A binder for this site had to cover exposed hydrophobic side chains spread over a helix, strands and loops, while also accommodating nearby acidic groups and backbone atoms that would otherwise bond to water. The target was the UPF0102 protein FE785_08410 from Piscirickettsiaceae, and the binder was a helical miniprotein of 63 residues. All structures and binding outcomes described here were computed, and none was measured.

Target sequence: MSWFSIHNKRDIGQQKEAQAKQWLSQQGLKIIAENYHCKGGEIDLIAIESNGSFEDTLVFIEVKYRKQNDFGHPSEFVNANKQRHLIHCAQCYLQQHPQYGHYAMRFDVIGYLADAEQPEWIQNAFGI

Starting binder sequence: SELEEFVKFMREKLKGNAGDPEIVKEAIRLYDEFAEKHKDDPEIARELHRRNGLTLYLLAQIN

Here is the predicted structure of the unmutated complex.
């Protein structure tokens, strides 16, 4: 793999995460953390969704990109290992930020497929 | 609605208290009670899990 190819892959990934942040903000989510690292994993984006009167939701977001749709939908790409790592990191985040202990929570996937202009937003992509 | 009143009640119970194991244990008991009462309503079950259940299960694992 050439030096140029390696840099292009990182640029695309960083571009898609930045694009997802901007797109989700346009959908009304408040991005509160990016690239949150915990022991054993990482969460691409963490956001708050406010649904009006009394309820806020803490949203943990995985951003995926695929050149080609060979083997199914983006929601099928969050395998059991990745789900466990995301759940663990969410627990770490909640432990460090107890002010969110009364929030609703969910795990979402933002999927970018090849040349599609809009991402696929799968809310509640998996649970416990 | 009954669901909205329950979710509001649970939010107030946990607000500022999510670090207290006894409060979390009580919240889980109340959650299970409500879920059993509405077990035959799949929309309530789905919304209850999303709005309250996931957070409670994560809180229960914090030691």

In the starting model, the binder's first helix and the loop after it lay against target Phe54, Gly101 and His102. Its third helix ran from target Glu55 across Met105 to Leu94 and Gln95. Each trial was compared with the baseline, the best design up to that point, which at first was this starting binder.

Trial 1 made the replacements E12S+G19T, and the predicted effect was negative. Neither binder Glu12, in the first helix, nor Gly19, in the loop, had been in steady contact with the target, yet the variant could not be placed reliably. The contacts offered no explanation.

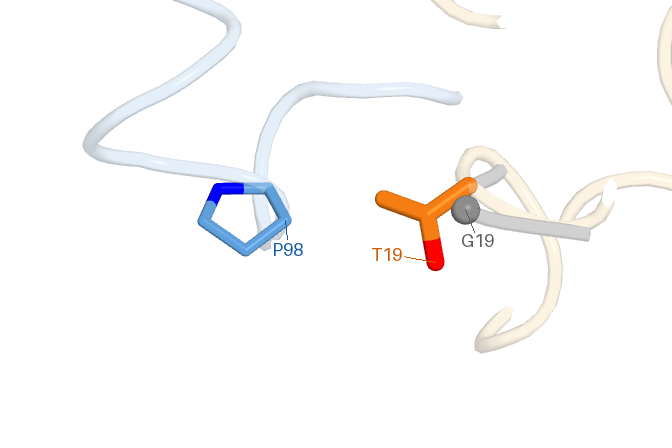
G19T near target Pro98, with the variant laid onto the earlier pose; in the close-ups, old side chains are gray, new ones orange and target residues blue. Throughout, dashed lines are the polar contacts of just the one model drawn; a bond that most other predictions lack is treated as absent in the text.

In trial 2, R51D+L58E was predicted to impair binding severely, leaving no dependable model of the complex. In the third helix, binder Arg51 had formed a salt bridge with target Glu55, and Leu58 had rested on target Met105. One new carboxylate would probably face a like charge and the other a nonpolar surface, although their costs could not be separated.

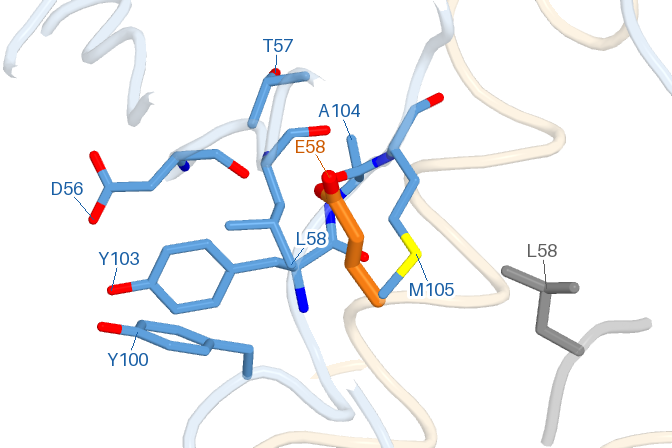
L58E overlaid on the earlier pose, near target Tyr103, Ala104 and Met105.

Trial 3, R50L, had a negative predicted effect. Binder Arg50, also in the third helix, had only grazed target Thr57, Ala104, Met105 and Asn124, but with leucine the binding arrangement became uncertain. A long, charged side chain may have suited this partly polar edge better than a shorter hydrocarbon.

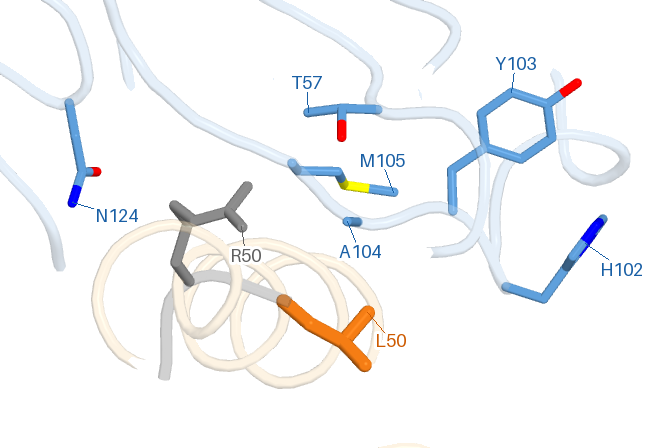
R50L beside target Thr57, Ala104, Met105 and Asn124.

Trial 4 introduced L30D+N52F, which was predicted to improve binding greatly and became the baseline. Neither position, in the second and third helices respectively, touched the target steadily before or after. Elsewhere, binder Arg50 gained a salt bridge to target Glu55 and Leu54 reached target Arg106, while binder Lys8 and Arg11 lost packing on target Phe54, and Arg51 on Glu55. The pair may have acted indirectly by adjusting the binder's helices, but neither replacement could be credited alone.

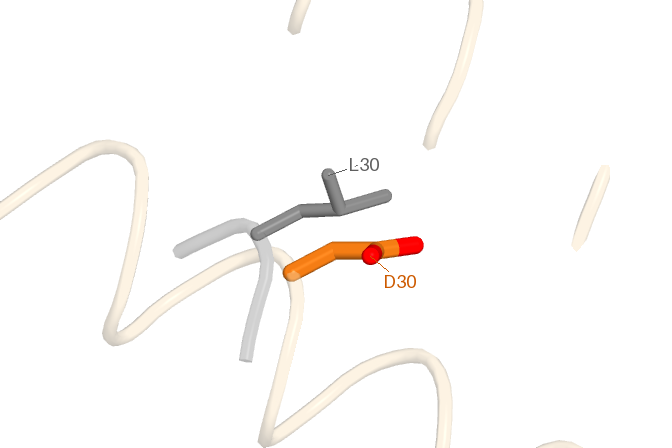
L30D, with no target residue close enough to be drawn.

For L14Y+L59I, in trial 5, the predicted effect was strongly negative. Binder Leu14 in the first helix had lain against target His102, and Leu59 in the third against target Gly101; the variant had no trustworthy placement. Tyrosine adds bulk and isoleucine branches close to the backbone, so either might have disturbed the fit against this target loop.

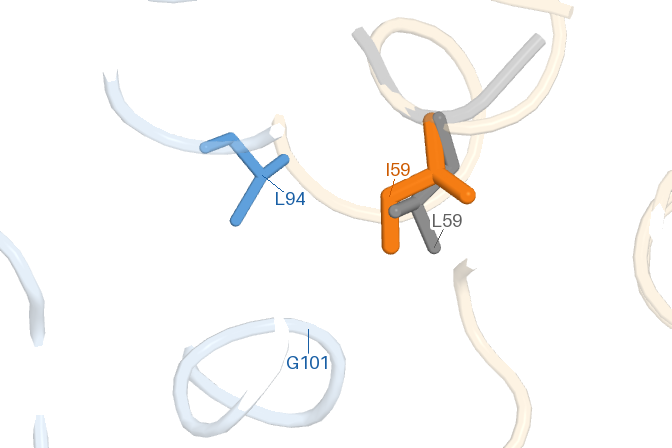
L59I superimposed on the earlier pose, beside target Leu94 and Gly101.

D20N, in trial 6, left predicted binding essentially unchanged and was not kept. This binder loop position had no lasting target contact as either acid or amide. Nearby, binder Ala18 shifted from target Gly101 to Pro98 without evident benefit.

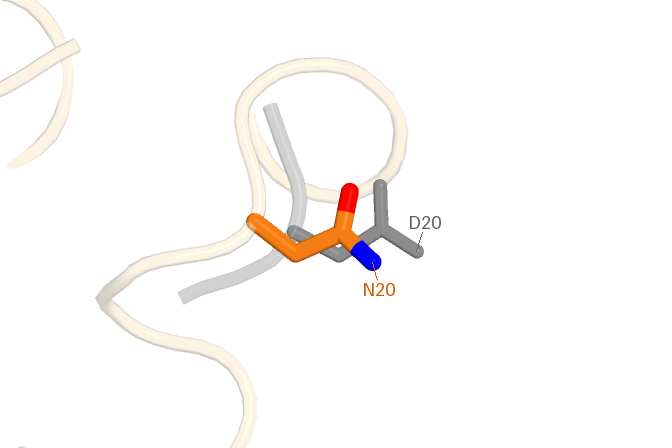
D20N, with no target residue within drawing range.

Trial 7 combined E12S+G19T+D20N+A45Q, and the predicted effect was positive, so all were carried forward. Binder Thr19 brushed target Pro98, and Ala18 again moved from Gly101 to Pro98, while Ser12, Asn20 and the third-helix Gln45 made no steady target contact. These small changes did not explain the gain. E12S+G19T had been unfavorable in the starting binder, which showed that a replacement's outcome could depend on the sequence around it.

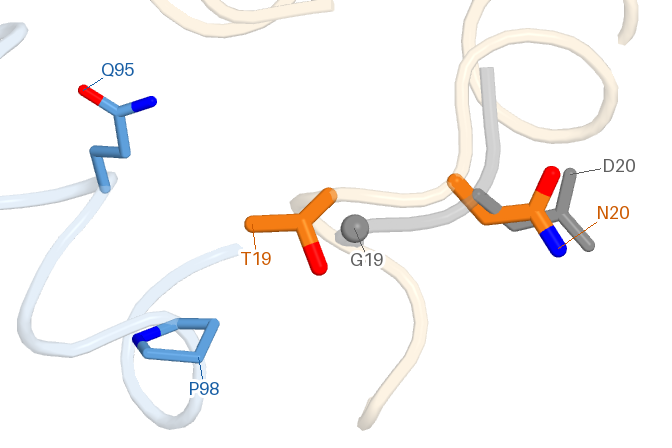
G19T and D20N near target Gln95 and Pro98.

In trial 8, R11K+A18H+L58F+I62Y was predicted to impair binding sharply, and no reliable complex emerged. Binder Arg11 had hydrogen-bonded to the backbone of target Phe54, and Ala18 had touched Pro98. On the target helix, binder Leu58 had covered Ala90, Gln91 and Leu94, and Ile62 had met Leu94 and Gln95. The new rings may have crowded these contacts, and lysine may have been unable to reproduce arginine's bond.

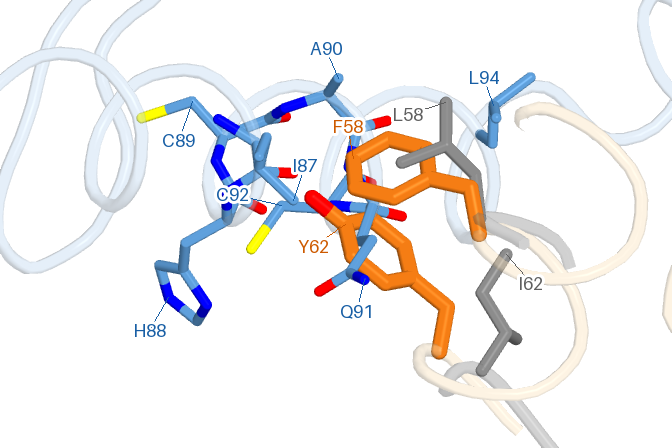
L58F and I62Y laid onto the earlier pose, against target Ala90, Gln91 and Leu94.

Trial 9, R11H+T19W, also had a strongly negative predicted effect. Binder His11 packed against target Phe54 and His102 but lacked arginine's hydrogen bond to the Phe54 backbone. Trp19 leaned on target Pro98, which threonine had merely brushed, while binder Ala18 moved back to Gly101 and Leu58 left Ala90. The added packing apparently did not repay the lost bond or the rearrangement.

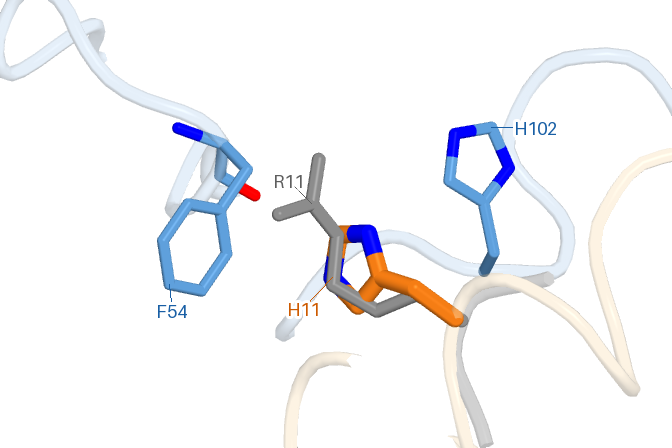
R11H beside target Phe54 and His102.

With L14M+K15L+L58R+L59F, in trial 10, predicted binding was severely impaired and the binder's position was unresolved. Binder Leu14 and Lys15 had both contacted target His102, Leu58 the target helix, and Leu59 target Gly101. Placing a charged arginine beside target Leu94 was a plausible cost, but any of the replacements could have contributed.

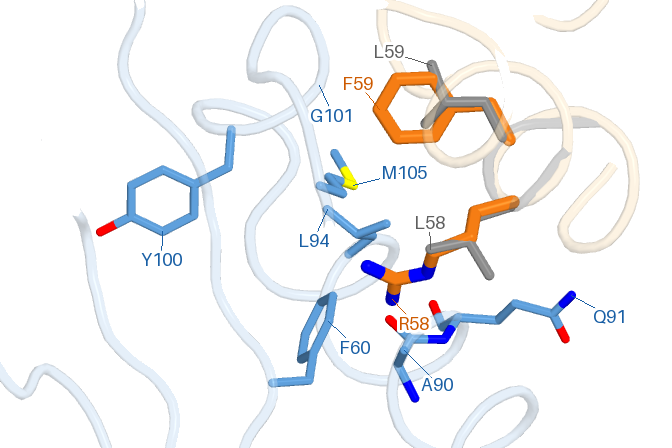
L58R and L59F overlaid on the earlier pose, near target Ala90, Gln91, Leu94 and Gly101.

Trial 11 tested R51H alone; it was predicted to improve binding and became the baseline. By this stage binder Arg51 only skimmed target Glu55, Tyr103 and Ala104, and the salt bridge belonged to Arg50. His51 packed directly against Glu55. A compact polar ring probably fitted here better than a second long, flexible cation.

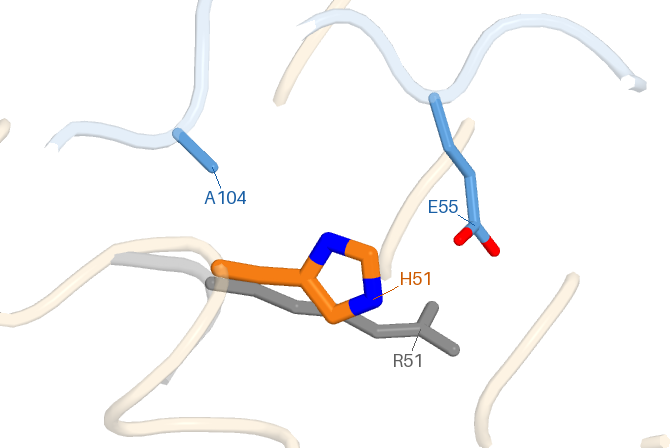
R51H next to target Glu55 and Ala104.

The predicted effect of A18Q, in trial 12, was strongly negative. Binder Ala18 had touched target Pro98, and glutamine touched both Pro98 and Gly101. Wider contact was therefore no guarantee of a better fit. The longer side chain may have crowded the target loop or shielded its own amide from water without finding a bonding partner.

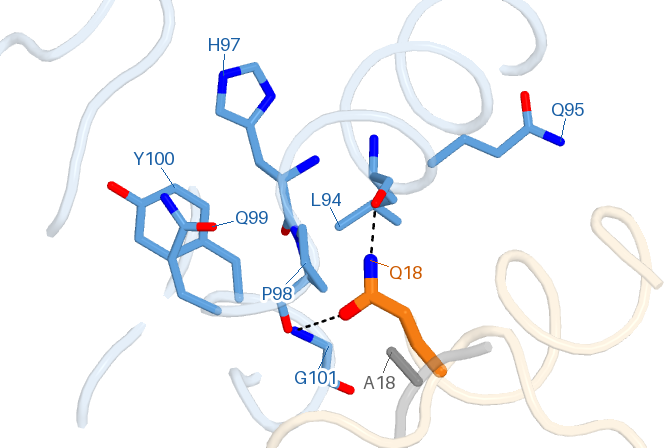
A18Q against the target loop containing Pro98 and Gly101.

In trial 13, L58V was predicted to impair binding greatly. Binder Leu58 had packed against target Gln91 and Leu94, whereas valine kept Gln91 and exchanged Leu94 for Met105. Hydrophobicity alone was evidently insufficient. Leucine's reach and shape probably mattered, and valine is also less favorable in a helix.

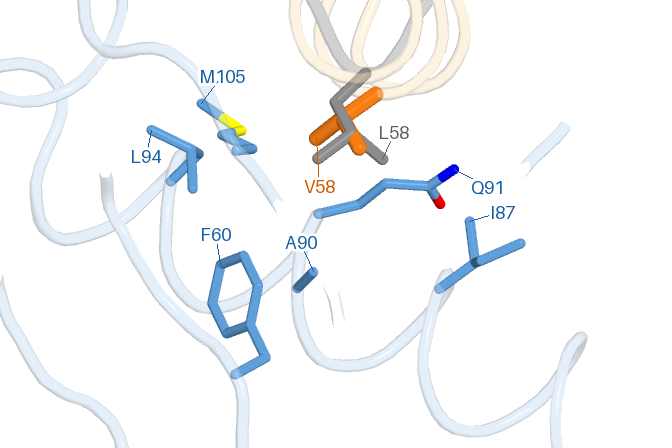
L58V among target Gln91, Leu94 and Met105.

Trial 14, K15T, was predicted to be about neutral, and the baseline stayed as it was. Both lysine and threonine at this binder loop position touched target His102, suggesting that the contact needed neither a positive charge nor a long side chain.

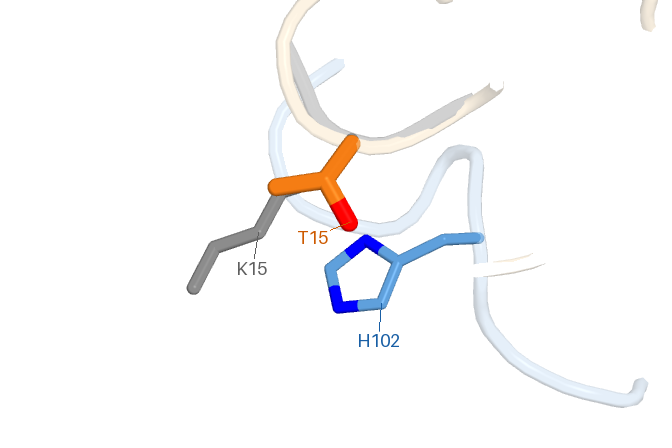
K15T beside target His102.

R50W+H51Y, in trial 15, had a negative predicted effect. Binder Trp50 packed against target Arg106 in place of arginine's salt bridge to Glu55. Tyr51 kept histidine's packing on Glu55 and added a hydrogen bond to it. The neutral bond may have been a poor substitute for the charge pair, though neither replacement was tested alone.

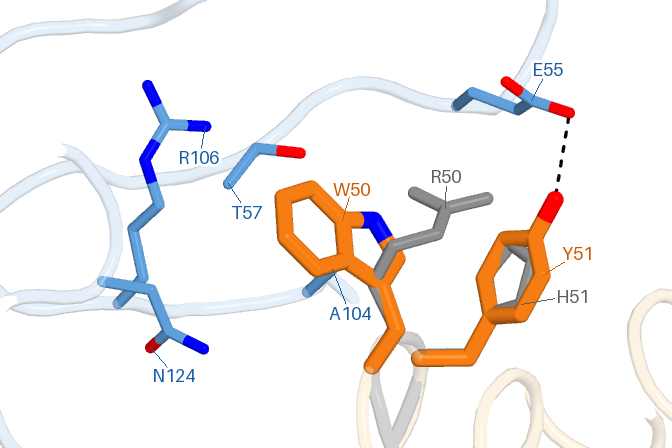
R50W and H51Y near target Glu55 and Arg106.

Trial 16 made R11K+A18S+L54Y+L59F, which was predicted to impair binding severely and yielded no credible arrangement. Binder Arg11 had bonded to the backbone of target Phe54 and His102, Ala18 had met Pro98, and Leu59 had touched Leu94 and Gly101. Binder Leu54, in the third helix, had nestled against target Met105, Arg106, Phe107 and Ile128. Aromatic rings may have overfilled the leucine sites, but the other replacements could also have been responsible.

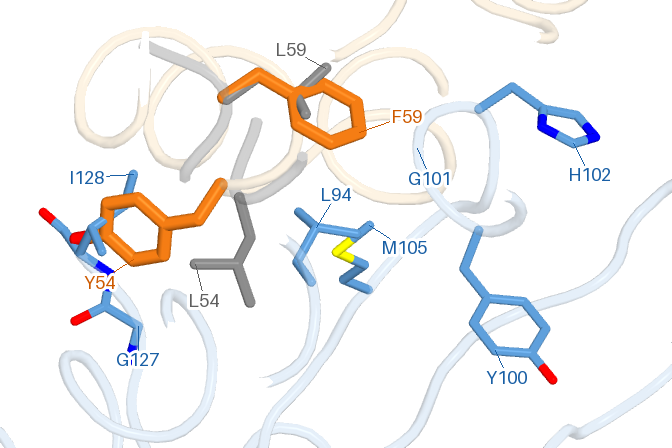
L54Y and L59F superimposed on the earlier pose, near target Leu94, Gly101, Met105 and Ile128.

For R11E+R50I+L54M+T55S, in trial 17, the predicted effect was negative. Binder Glu11 still touched target His102, but lost the backbone bonds and brought a like charge near target Glu55, while Ile50 gave up the salt bridge and only grazed Ala104. Binder Met54 kept target Met105 and Phe107 but traded Arg106 and Ile128 for Gly127. Ser55 stayed on Met105 without threonine's hydrogen bond to the target Tyr103 backbone. The combined loss of polar interactions was a likely cause.

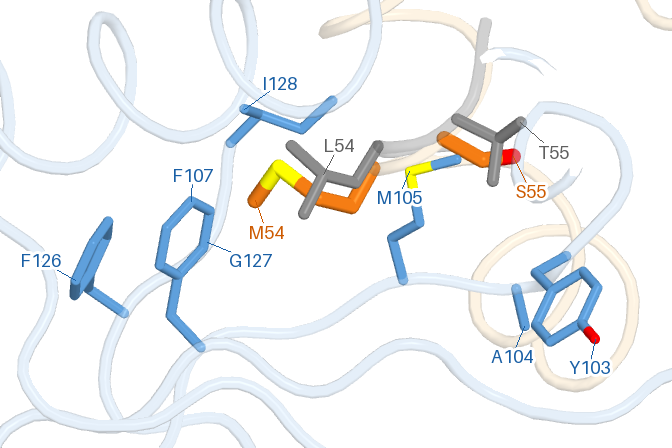
L54M and T55S near target Tyr103, Met105, Phe107 and Ile128.

In trial 18, A18F+I62W was predicted to impair binding strongly. Binder Phe18 spread from target Pro98 onto Gly101, as glutamine had. Trp62, near the end of the third helix, retained target Leu94 and Gln95 but lost Gln91, and binder Arg50 lost its salt bridge to Glu55. The large rings may have shifted the binder enough to disturb that distant pair.

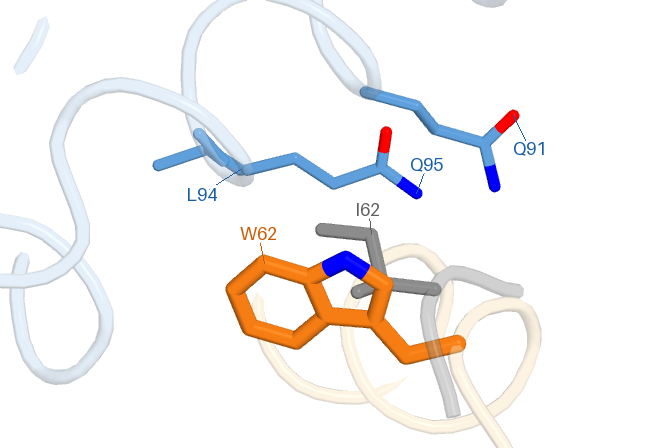
I62W against target Gln91, Leu94 and Gln95.

Trial 19, I62M, made little predicted difference and was not adopted. Like tryptophan, binder Met62 kept target Leu94 and Gln95 and lost Gln91, while binder Gln61 gained a backbone hydrogen bond with Gln91. A flexible, moderately sized hydrophobic side chain seemed acceptable here.

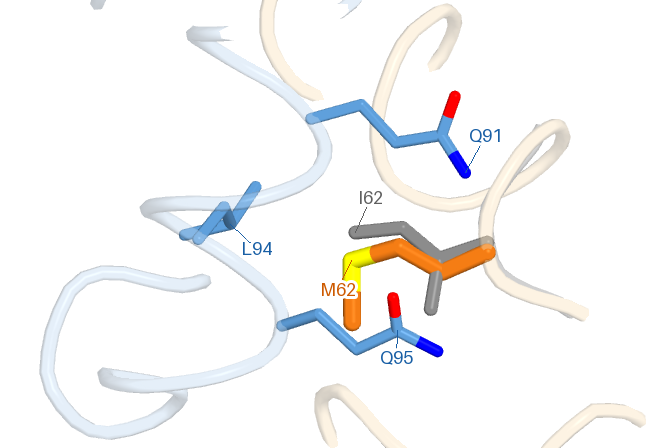
I62M beside target Gln91, Leu94 and Gln95.

The best design overall was that of trial 11, carrying E12S+G19T+D20N+L30D+A45Q+R51H+N52F. It was predicted to bind far better than the starting binder, and its interface was modelled with confidence.

Final binder sequence: SELEEFVKFMRSKLKGNATNPEIVKEAIRDYDEFAEKHKDDPEIQRELHRHFGLTLYLLAQIN

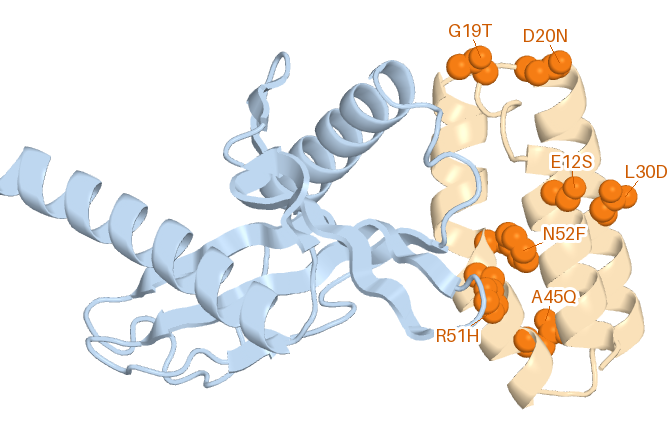
The final complex, with the target pale blue, the binder pale orange and side chains differing from the start shown as orange spheres.

The predictions favored a third helix with well-fitted aliphatic side chains: binder Leu54 on target Met105, Phe107 and Ile128, Leu58 on Gln91 and Leu94, Leu59 on Leu94 and Gly101, and isoleucine or methionine at 62 on Leu94 and Gln95. Around this core, they favored binder Arg50 and His51 at target Glu55, Arg11 and Thr55 bonding to target backbone, Leu14 against His102, and a small alanine at 18 beside Pro98. Binder position 15 tolerated threonine, and the largest gain came from positions outside the direct interface.

The modelled results argued against lengthening binder residue 18 or shortening Leu58 to valine. Less certainly, because the replacements came in groups, they disfavored acids near target Glu55, charge at binder position 58, and aromatic rings in place of the aliphatic core.